# Fitting a minibinder to a RusA family endonuclease

How can a binder grip a surface where small nonpolar side chains lie among charged ones? It has to cover the nonpolar patch closely while leaving each nearby charge with water or a suitable partner. The target here is a RusA family crossover junction endodeoxyribonuclease from an unclassified Brevundimonas, and the binder has 90 residues. All structures and binding effects below are model predictions, not experimental findings.

Target sequence: MTEIVAFTYYGVAVPKKRPRVTMVGGFARAYTPKVTAAFEGKVRAVAAEAMIRAGADVCPDAVMVEIAFDQKMPKSWSRKKKLAMRGEPVVTQSDTDNLAKAVLDALNGIVWEDDRQVSDLRVSRRWADEDAFRMRVSLASGPGELAEVA

Starting binder: MIKEIKKEIRKLQNPDVYEYQEEGKYPYSVVLFVGIKGNKIRLFLLIFDEDGAVVYQLIYTNYYKDKDEALDKIEKVVEEFLDKVEEKEE

Predicted starting complex, target first:
Amino acid sequence: MTEIVAFTYYGVAVPKKRPRVTMVGGFARAYTPKVTAAFEGKVRAVAAEAMIRAGADVCPDAVMVEIAFDQKMPKSWSRKKKLAMRGEPVVTQSDTDNLAKAVLDALNGIVWEDDRQVSDLRVSRRWADEDAFRMRVSLASGPGELAEVA
Amino acid sequence: MIKEIKKEIRKLQNPDVYEYQEEGKYPYSVVLFVGIKGNKIRLFLLIFDEDGAVVYQLIYTNYYKDKDEALDKIEKVVEEFLDKVEEKEE
């Protein structure tokens, strides 16, 4: 596969879907529009730098995207639990697709023209010591991984 | 911004990347990357509103034979872009 760009983002990822705003004491906390926009802006900046360092042009072709999210282990976990869970799949939340969507939307015009160019998407979430994600974008080619299943 | 950018991009090596960041000044926050690799100079200029969303962006590539001439073009392209953004924000 021909790699176009790869980068690491450090920090908490914000999912695309906005949780319903809950009024507590008459005050609304509208985290999603502003928090999501800020996350996407930071991702856009990190990706723009990576594209320049790679000498890559905005891709007009189909791409394969790999995203590995690191989710910081809760502070409430014991040291024993953290040791056991480090690197293990995150099973307490099913919003992986929404996290991926926010990242893909942030890259429109930067890595590709439109995220519908993403023909192959691989996303994982693992417990880690710090919040981050790693991303790799490659030209898509040939049959899909499951095409050889008889 | 322009004077600082002009000064620093003249120092770029090949390959190299220059990053400029300014918060809340023109018209919002600004991030600029200028990179040289091979005979290609590229720039990404991103302008963020107060919520952190990208509201204007410029992507420009120049394939050059003369680095100084290409840097002059980059500076002019950035200036023209920022002038247009400023007009829209009036």

The binder lays a β-sheet against the target helix carrying A45, A48 and I52, and also reaches the loops around D57 and I110. Every mutation is in the binder and is made on the current lead, initially the starting design.

## 1. G52D

Is G52D affinity-enhancing, affinity-reducing or affinity-neutral? It is predicted to be neutral, so the lead stands. This loop glycine only grazes the target helix, whereas aspartate rests on target A38 and K42 and forms a salt bridge with the lysine. An exposed ion pair may barely repay the water it displaces.

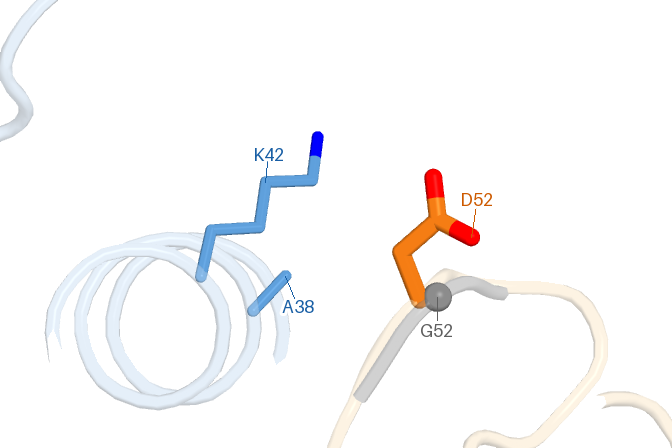
G52D near target A38 and K42, with the old binder overlaid on the new pose and the old residue gray, the new orange and the target's blue. Dashes in these pictures mark polar contacts in a single prediction; the description keeps to bonds found in a majority of the models.

## 2. F44Y

Would one expect F44Y to bind less well than the current lead? No, comparable binding is anticipated, and the lead is unchanged. On strand 3, tyrosine keeps phenylalanine's contacts with target A48, M51, I52 and I110 and adds a hydrogen bond to the I110 backbone. That bond may just offset the cost of burying a hydroxyl.

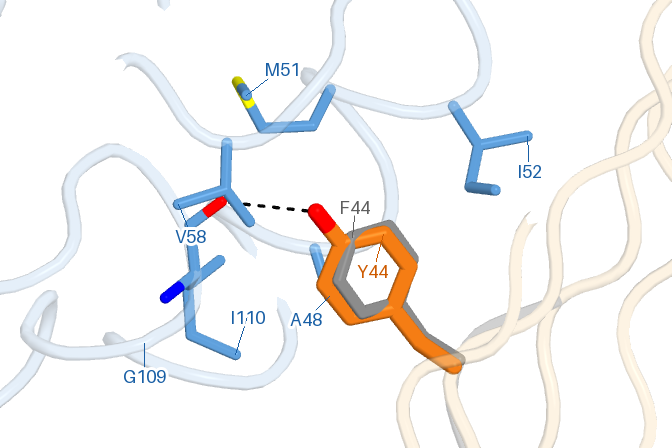
F44Y among target A48, M51, I52 and I110.

## 3. E19K

Should E19K raise or lower binding? Raise it, most likely, and this variant becomes the current lead. The glutamate on strand 1 sits near target E49, a like charge. Lysine hardly reaches E49, so the gain probably reflects relief of repulsion more than a new bond. It comes despite binder F33 losing contact with target A45.

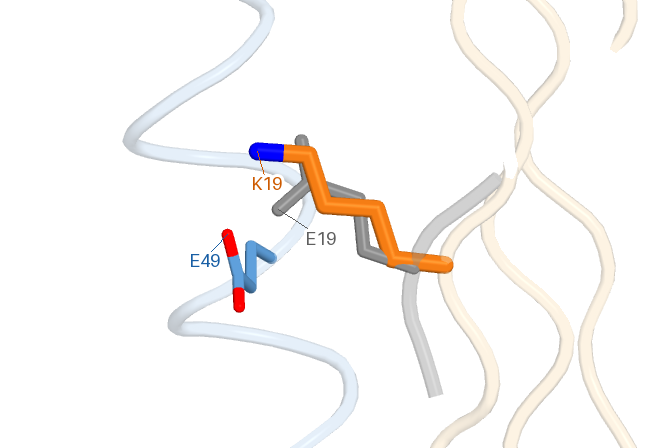
E19K beside target E49.

## 4. A53Y/Q57E

True or false: would A53Y/Q57E cost some binding? True, a loss is predicted, and neither mutation is kept. The loop tyrosine retains alanine's contact with target A37 and hydrogen-bonds to the T32 backbone. On strand 4, glutamate turns a faint contact with target R44 into a salt bridge. These favorable-looking contacts do not explain the loss.

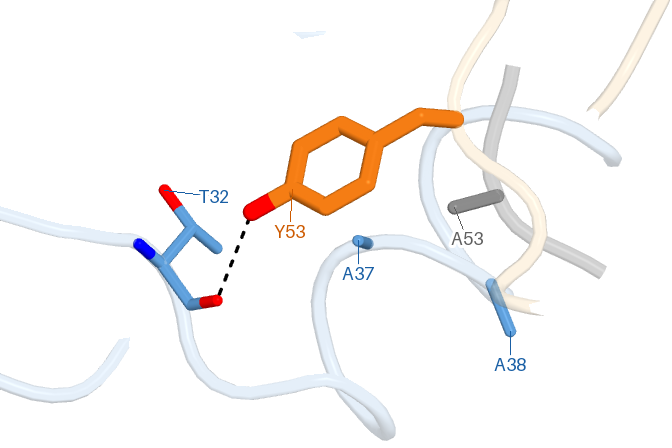
A53Y with target T32, A37 and A38.

## 5. F44I/I59R

Does F44I/I59R enhance affinity, reduce it or leave it alone? It is predicted to enhance it greatly, and the current lead now carries E19K/F44I/I59R. Isoleucine 44 stays on target A48 and I52 but gives up I110. On strand 4, arginine 59 lies against target V58, where isoleucine only brushed G109 and I110.

Binder F33 regains target A45, and binder R42 moves its backbone hydrogen bond from target A56 to G55, which binder K40 releases. A smaller side chain may let the sheet settle, while arginine may suit the region around acidic target D57. Neither mutation can be credited alone.

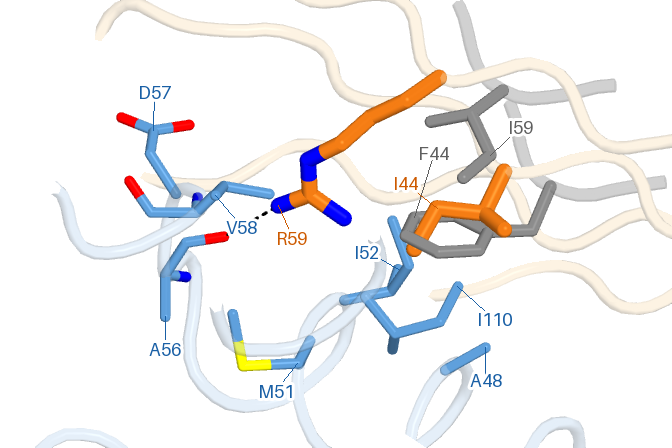
F44I/I59R with target A48, I52, D57, V58 and I110.

## 6. Q57T

Is weaker binding anticipated for Q57T? No, it should be comparable, and the lead stays. In the current lead, this glutamine hydrogen-bonds to target R44. The shorter threonine merely skims target I110, while binder R59 gains contact with target G109. The hydrogen bond appears dispensable.

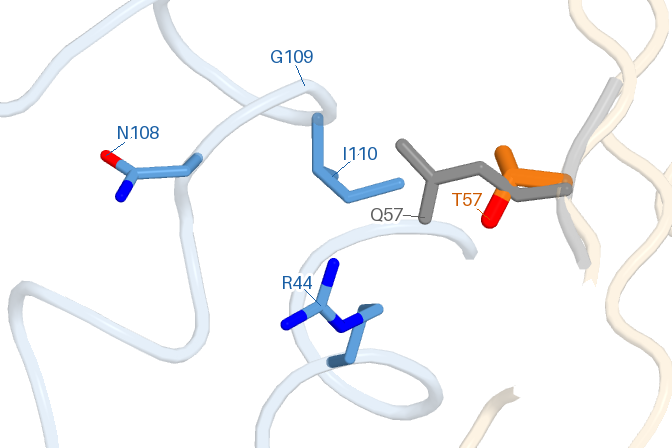
Q57T near target R44, G109 and I110.

## 7. F48L/D51E

Which way would F48L/D51E move binding? Down, most likely, so it is not carried forward. Phenylalanine on strand 3 covers target G41, which leucine fails to reach consistently. Loop residue 51 touches target K34 as either acid. A broad ring plausibly suits the flat patch left by a glycine, though the mutations are not separated.

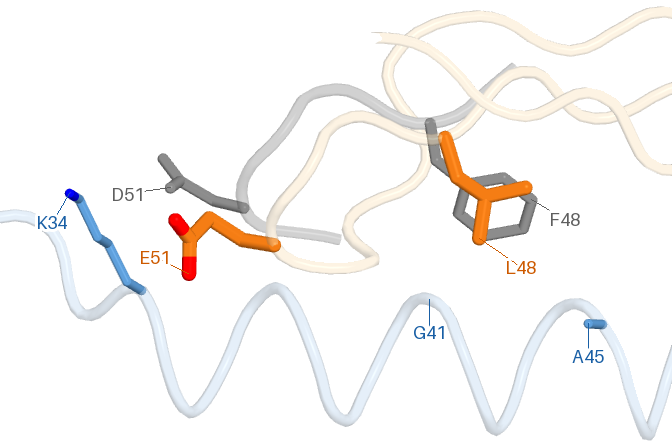
F48L/D51E with target K34, G41 and A45.

## 8. D51E/Q57R

Is it true that D51E/Q57R would sacrifice some binding? True, by prediction, and the lead holds. Glutamate 51 keeps the contact with target K34. Arginine 57 reaches target G109 and the N108 backbone, but replaces a hydrogen bond to target R44 with a neighboring like charge. Repulsion is a plausible cause, although D51E may contribute.

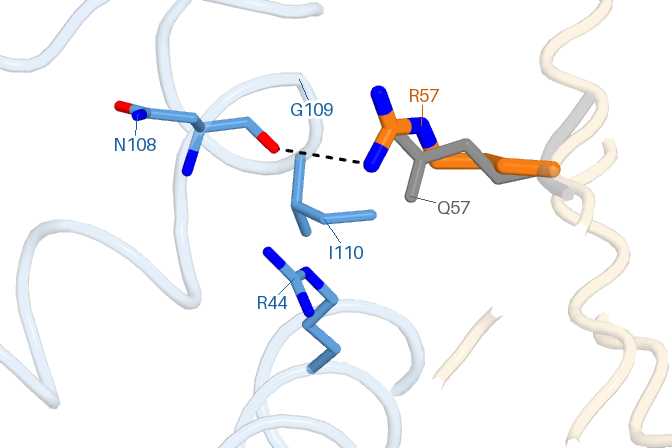
Q57R among target R44, N108 and G109.

## 9. E89L

How does E89L classify: enhancing, reducing or neutral? It is predicted to reduce affinity and is dropped. Neither residue at this position in helix 2 makes lasting contact with the target. Elsewhere, binder R42 and Y63 gain hydrogen bonds to target A56 and D57, while binder K37 leaves target G55. These distant shifts offer no clear explanation.

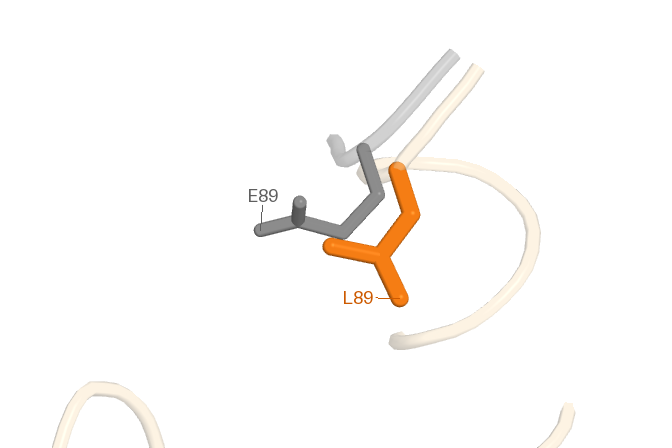
E89L, with no target residue close enough to draw.

## 10. V17S

Would one anticipate V17S binding less well? No, similar binding is expected, and valine remains. On strand 1, valine leans on target I52 and R53, which serine scarcely touches. Binder I44 picks up target I110 as binder K37 loses target G55. Close packing at position 17 seems to add little.

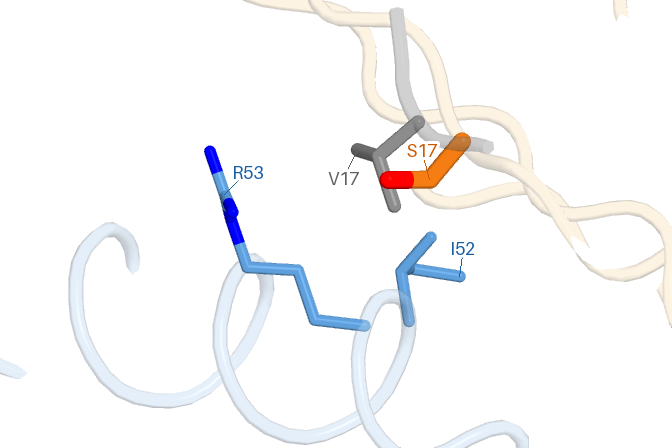
V17S beside target I52 and R53.

## 11. K7E/L43M

Would K7E/L43M be expected to raise or lower binding? Neither, most likely, so the lead is retained. Position 7 in helix 1 has no steady target contact with either charge. Position 43 on strand 3 only grazes target I52 before and after, which fits the lack of effect.

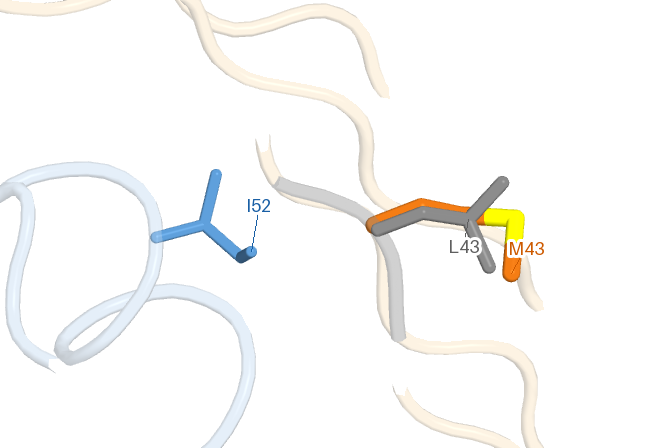
L43M near target I52.

## 12. I36K/T61V

True or false: does I36K/T61V give up binding? True, a loss is computed, and both mutations are discarded. Threonine on strand 4 hydrogen-bonds to target D57, which valine cannot do without a hydroxyl. Position 36 on strand 2 has no persistent target contact either way, but lysine might disturb the binder's fold, so the cause is uncertain.

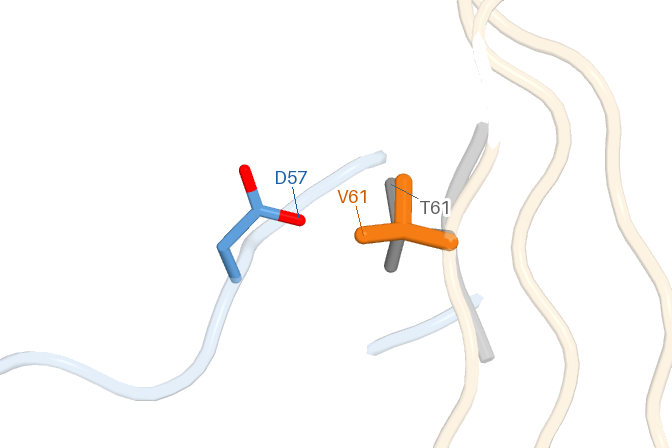
T61V beside target D57.

## 13. V54A

Is V54A enhancing, reducing or neutral for affinity? Neutral is the prediction, and the lead stays. The loop valine sits against target G41 and R44, while alanine keeps only a light touch on R44. This packing appears to matter little.

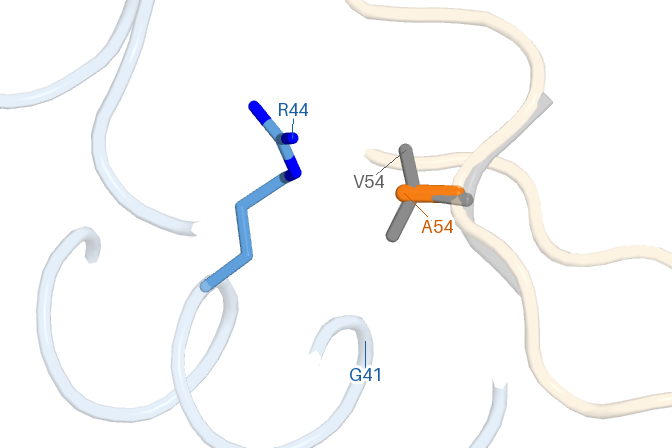
V54A with target G41 and R44.

## 14. G35A

Should G35A bind less well than the current lead? Yes, weaker binding is anticipated, so glycine stays. The added methyl on strand 2 presses on target I52, which glycine barely meets. Binder K19 gains a salt bridge with target E49, but binder F33 and K37 lose target A45 and G55, respectively. The methyl may prop the sheet away from the helix.

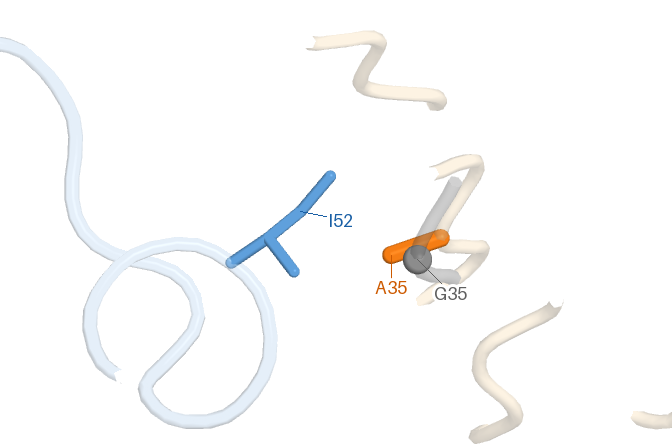
G35A against target I52.

## 15. V54E

Would V54E raise or lower binding? Lower it sharply, by prediction, and it is not adopted. Glutamate forms a salt bridge with target R44 but abandons G41. Binder Q57 loses its hydrogen bond to R44, binder R59 slides from target V58 to G109, and binder K19 pairs with target E49. Since alanine is tolerated here, the likelier problem is accommodating a longer, charged side chain.

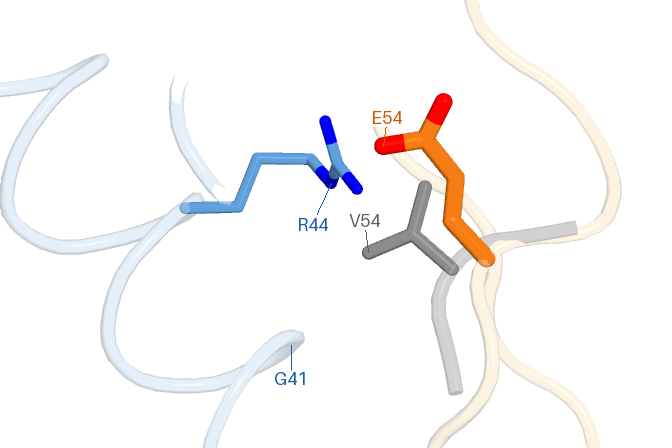
V54E with target G41 and R44.

## 16. G35L/K37E

Is it true that G35L/K37E would forfeit binding? True, the predicted loss is large, and the lead stands. Leucine puts bulk against target I52, where even alanine is unfavorable. Also on strand 2, lysine 37 hydrogen-bonds to the target A54 backbone and touches G55, and glutamate does neither. Crowding and the lost hydrogen bond may both contribute.

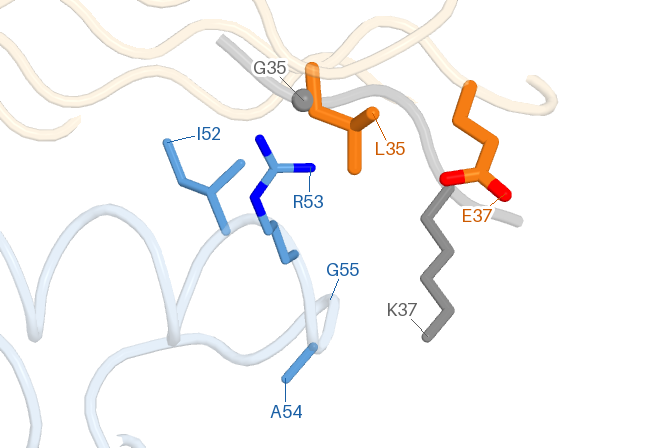
G35L/K37E near target I52, A54 and G55.

## 17. F33A/Q57N

Is F33A/Q57N affinity-enhancing, reducing or neutral? It is predicted to be strongly reducing and is set aside. Phenylalanine on strand 2 spans target A45, A48, E49 and I52, while alanine reaches only A48. Asparagine 57 loses the hydrogen bond to target R44.

The pose shifts, bringing binder V17 and K19 onto target E49 and pulling binder K37 and K40 from their partners in the target's A54–D57 stretch. Because Q57T loses the same hydrogen bond without penalty, the missing ring is the likelier cause.

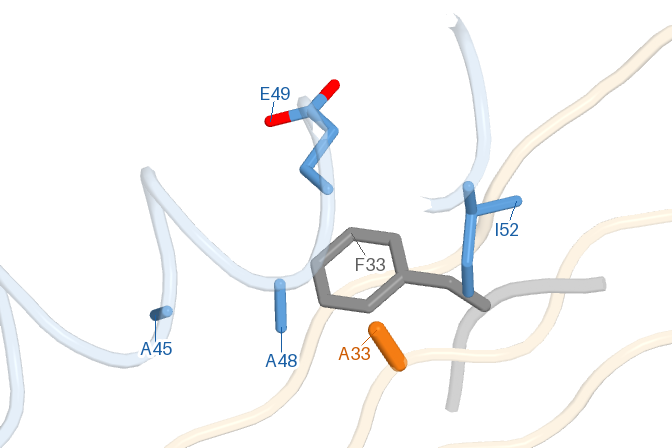
F33A with target A45, A48, E49 and I52.

## 18. R42K/D51M

Would one expect weaker binding from R42K/D51M? Yes, much weaker binding is anticipated, so neither is kept. On strand 3, lysine preserves arginine's salt bridge with target D57, but no longer packs against A56 and moves its backbone hydrogen bond there from G55. Methionine 51 still touches target K34 but offers no opposite charge.

Binder K40 and Y63 gain hydrogen bonds, while binder F33 loses target A45. Either arginine's broad head or aspartate's charge could be what is missed.

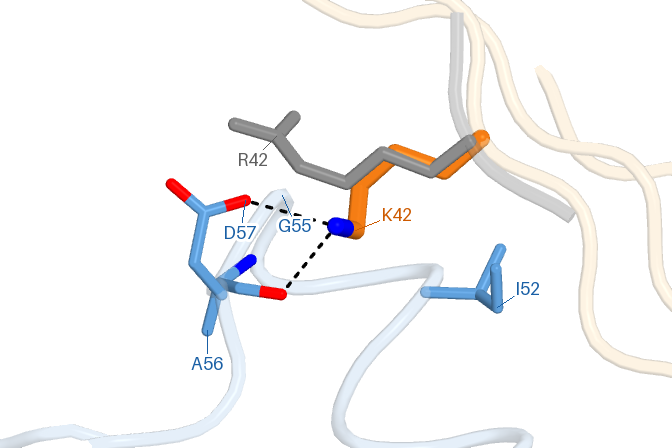
R42K with target G55, A56 and D57.

## 19. V17I

Is V17I expected to raise or lower binding? Lower it, most likely, so the lead is unchanged. Isoleucine touches target I52 and R53 just as valine does, so the contacts do not explain the result. Given that serine is tolerated, room here may be limited.

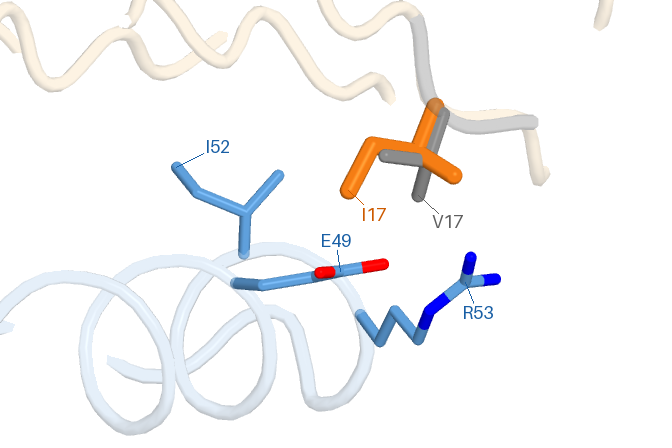
V17I near target E49, I52 and R53.

## What does this target want?

The best design overall is variant 5, carrying E19K/F44I/I59R, with far better predicted binding than the start and a confidently modelled interface.

Final binder: MIKEIKKEIRKLQNPDVYKYQEEGKYPYSVVLFVGIKGNKIRLILLIFDEDGAVVYQLRYTNYYKDKDEALDKIEKVVEEFLDKVEEKEE

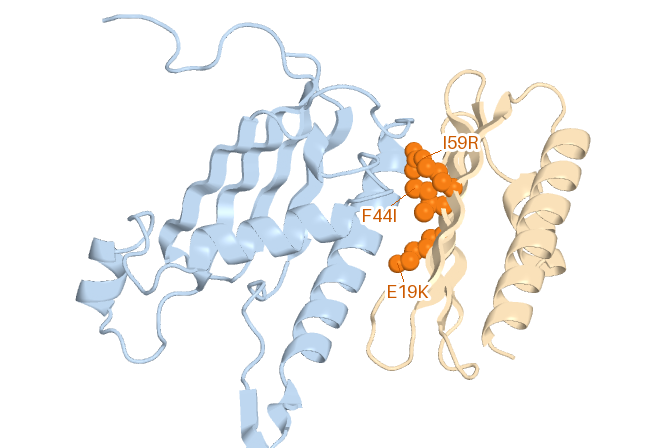
The final complex, with the target pale blue, the binder pale orange and side chains that differ from the start as orange spheres.

The predictions favor a close-fitting nonpolar face over the target helix: binder F33 and I44 over target A48 and I52, binder L46 over target R44 and A45, and binder F48 over target G41. Glycine at binder position 35 appears to leave room for target I52.

Around the target's A54–V58 stretch, they favor basic side chains and hydrogen-bond donors, supplied by binder K37, K40, R42, R59 and T61. They also favor lysine over glutamate at binder position 19, facing target E49, and keeping binder D51 beside target K34. Apart from positions 19 and 35, these preferences rest on paired mutations or modelled contacts alone.

Binder positions 17, 54 and 57 tolerate smaller residues. The predictions argue against added bulk at 17 or 35, glutamate at 54, and probably a positive charge beside target R44. An extra salt bridge or hydrogen bond is not, in itself, a sign of better predicted binding.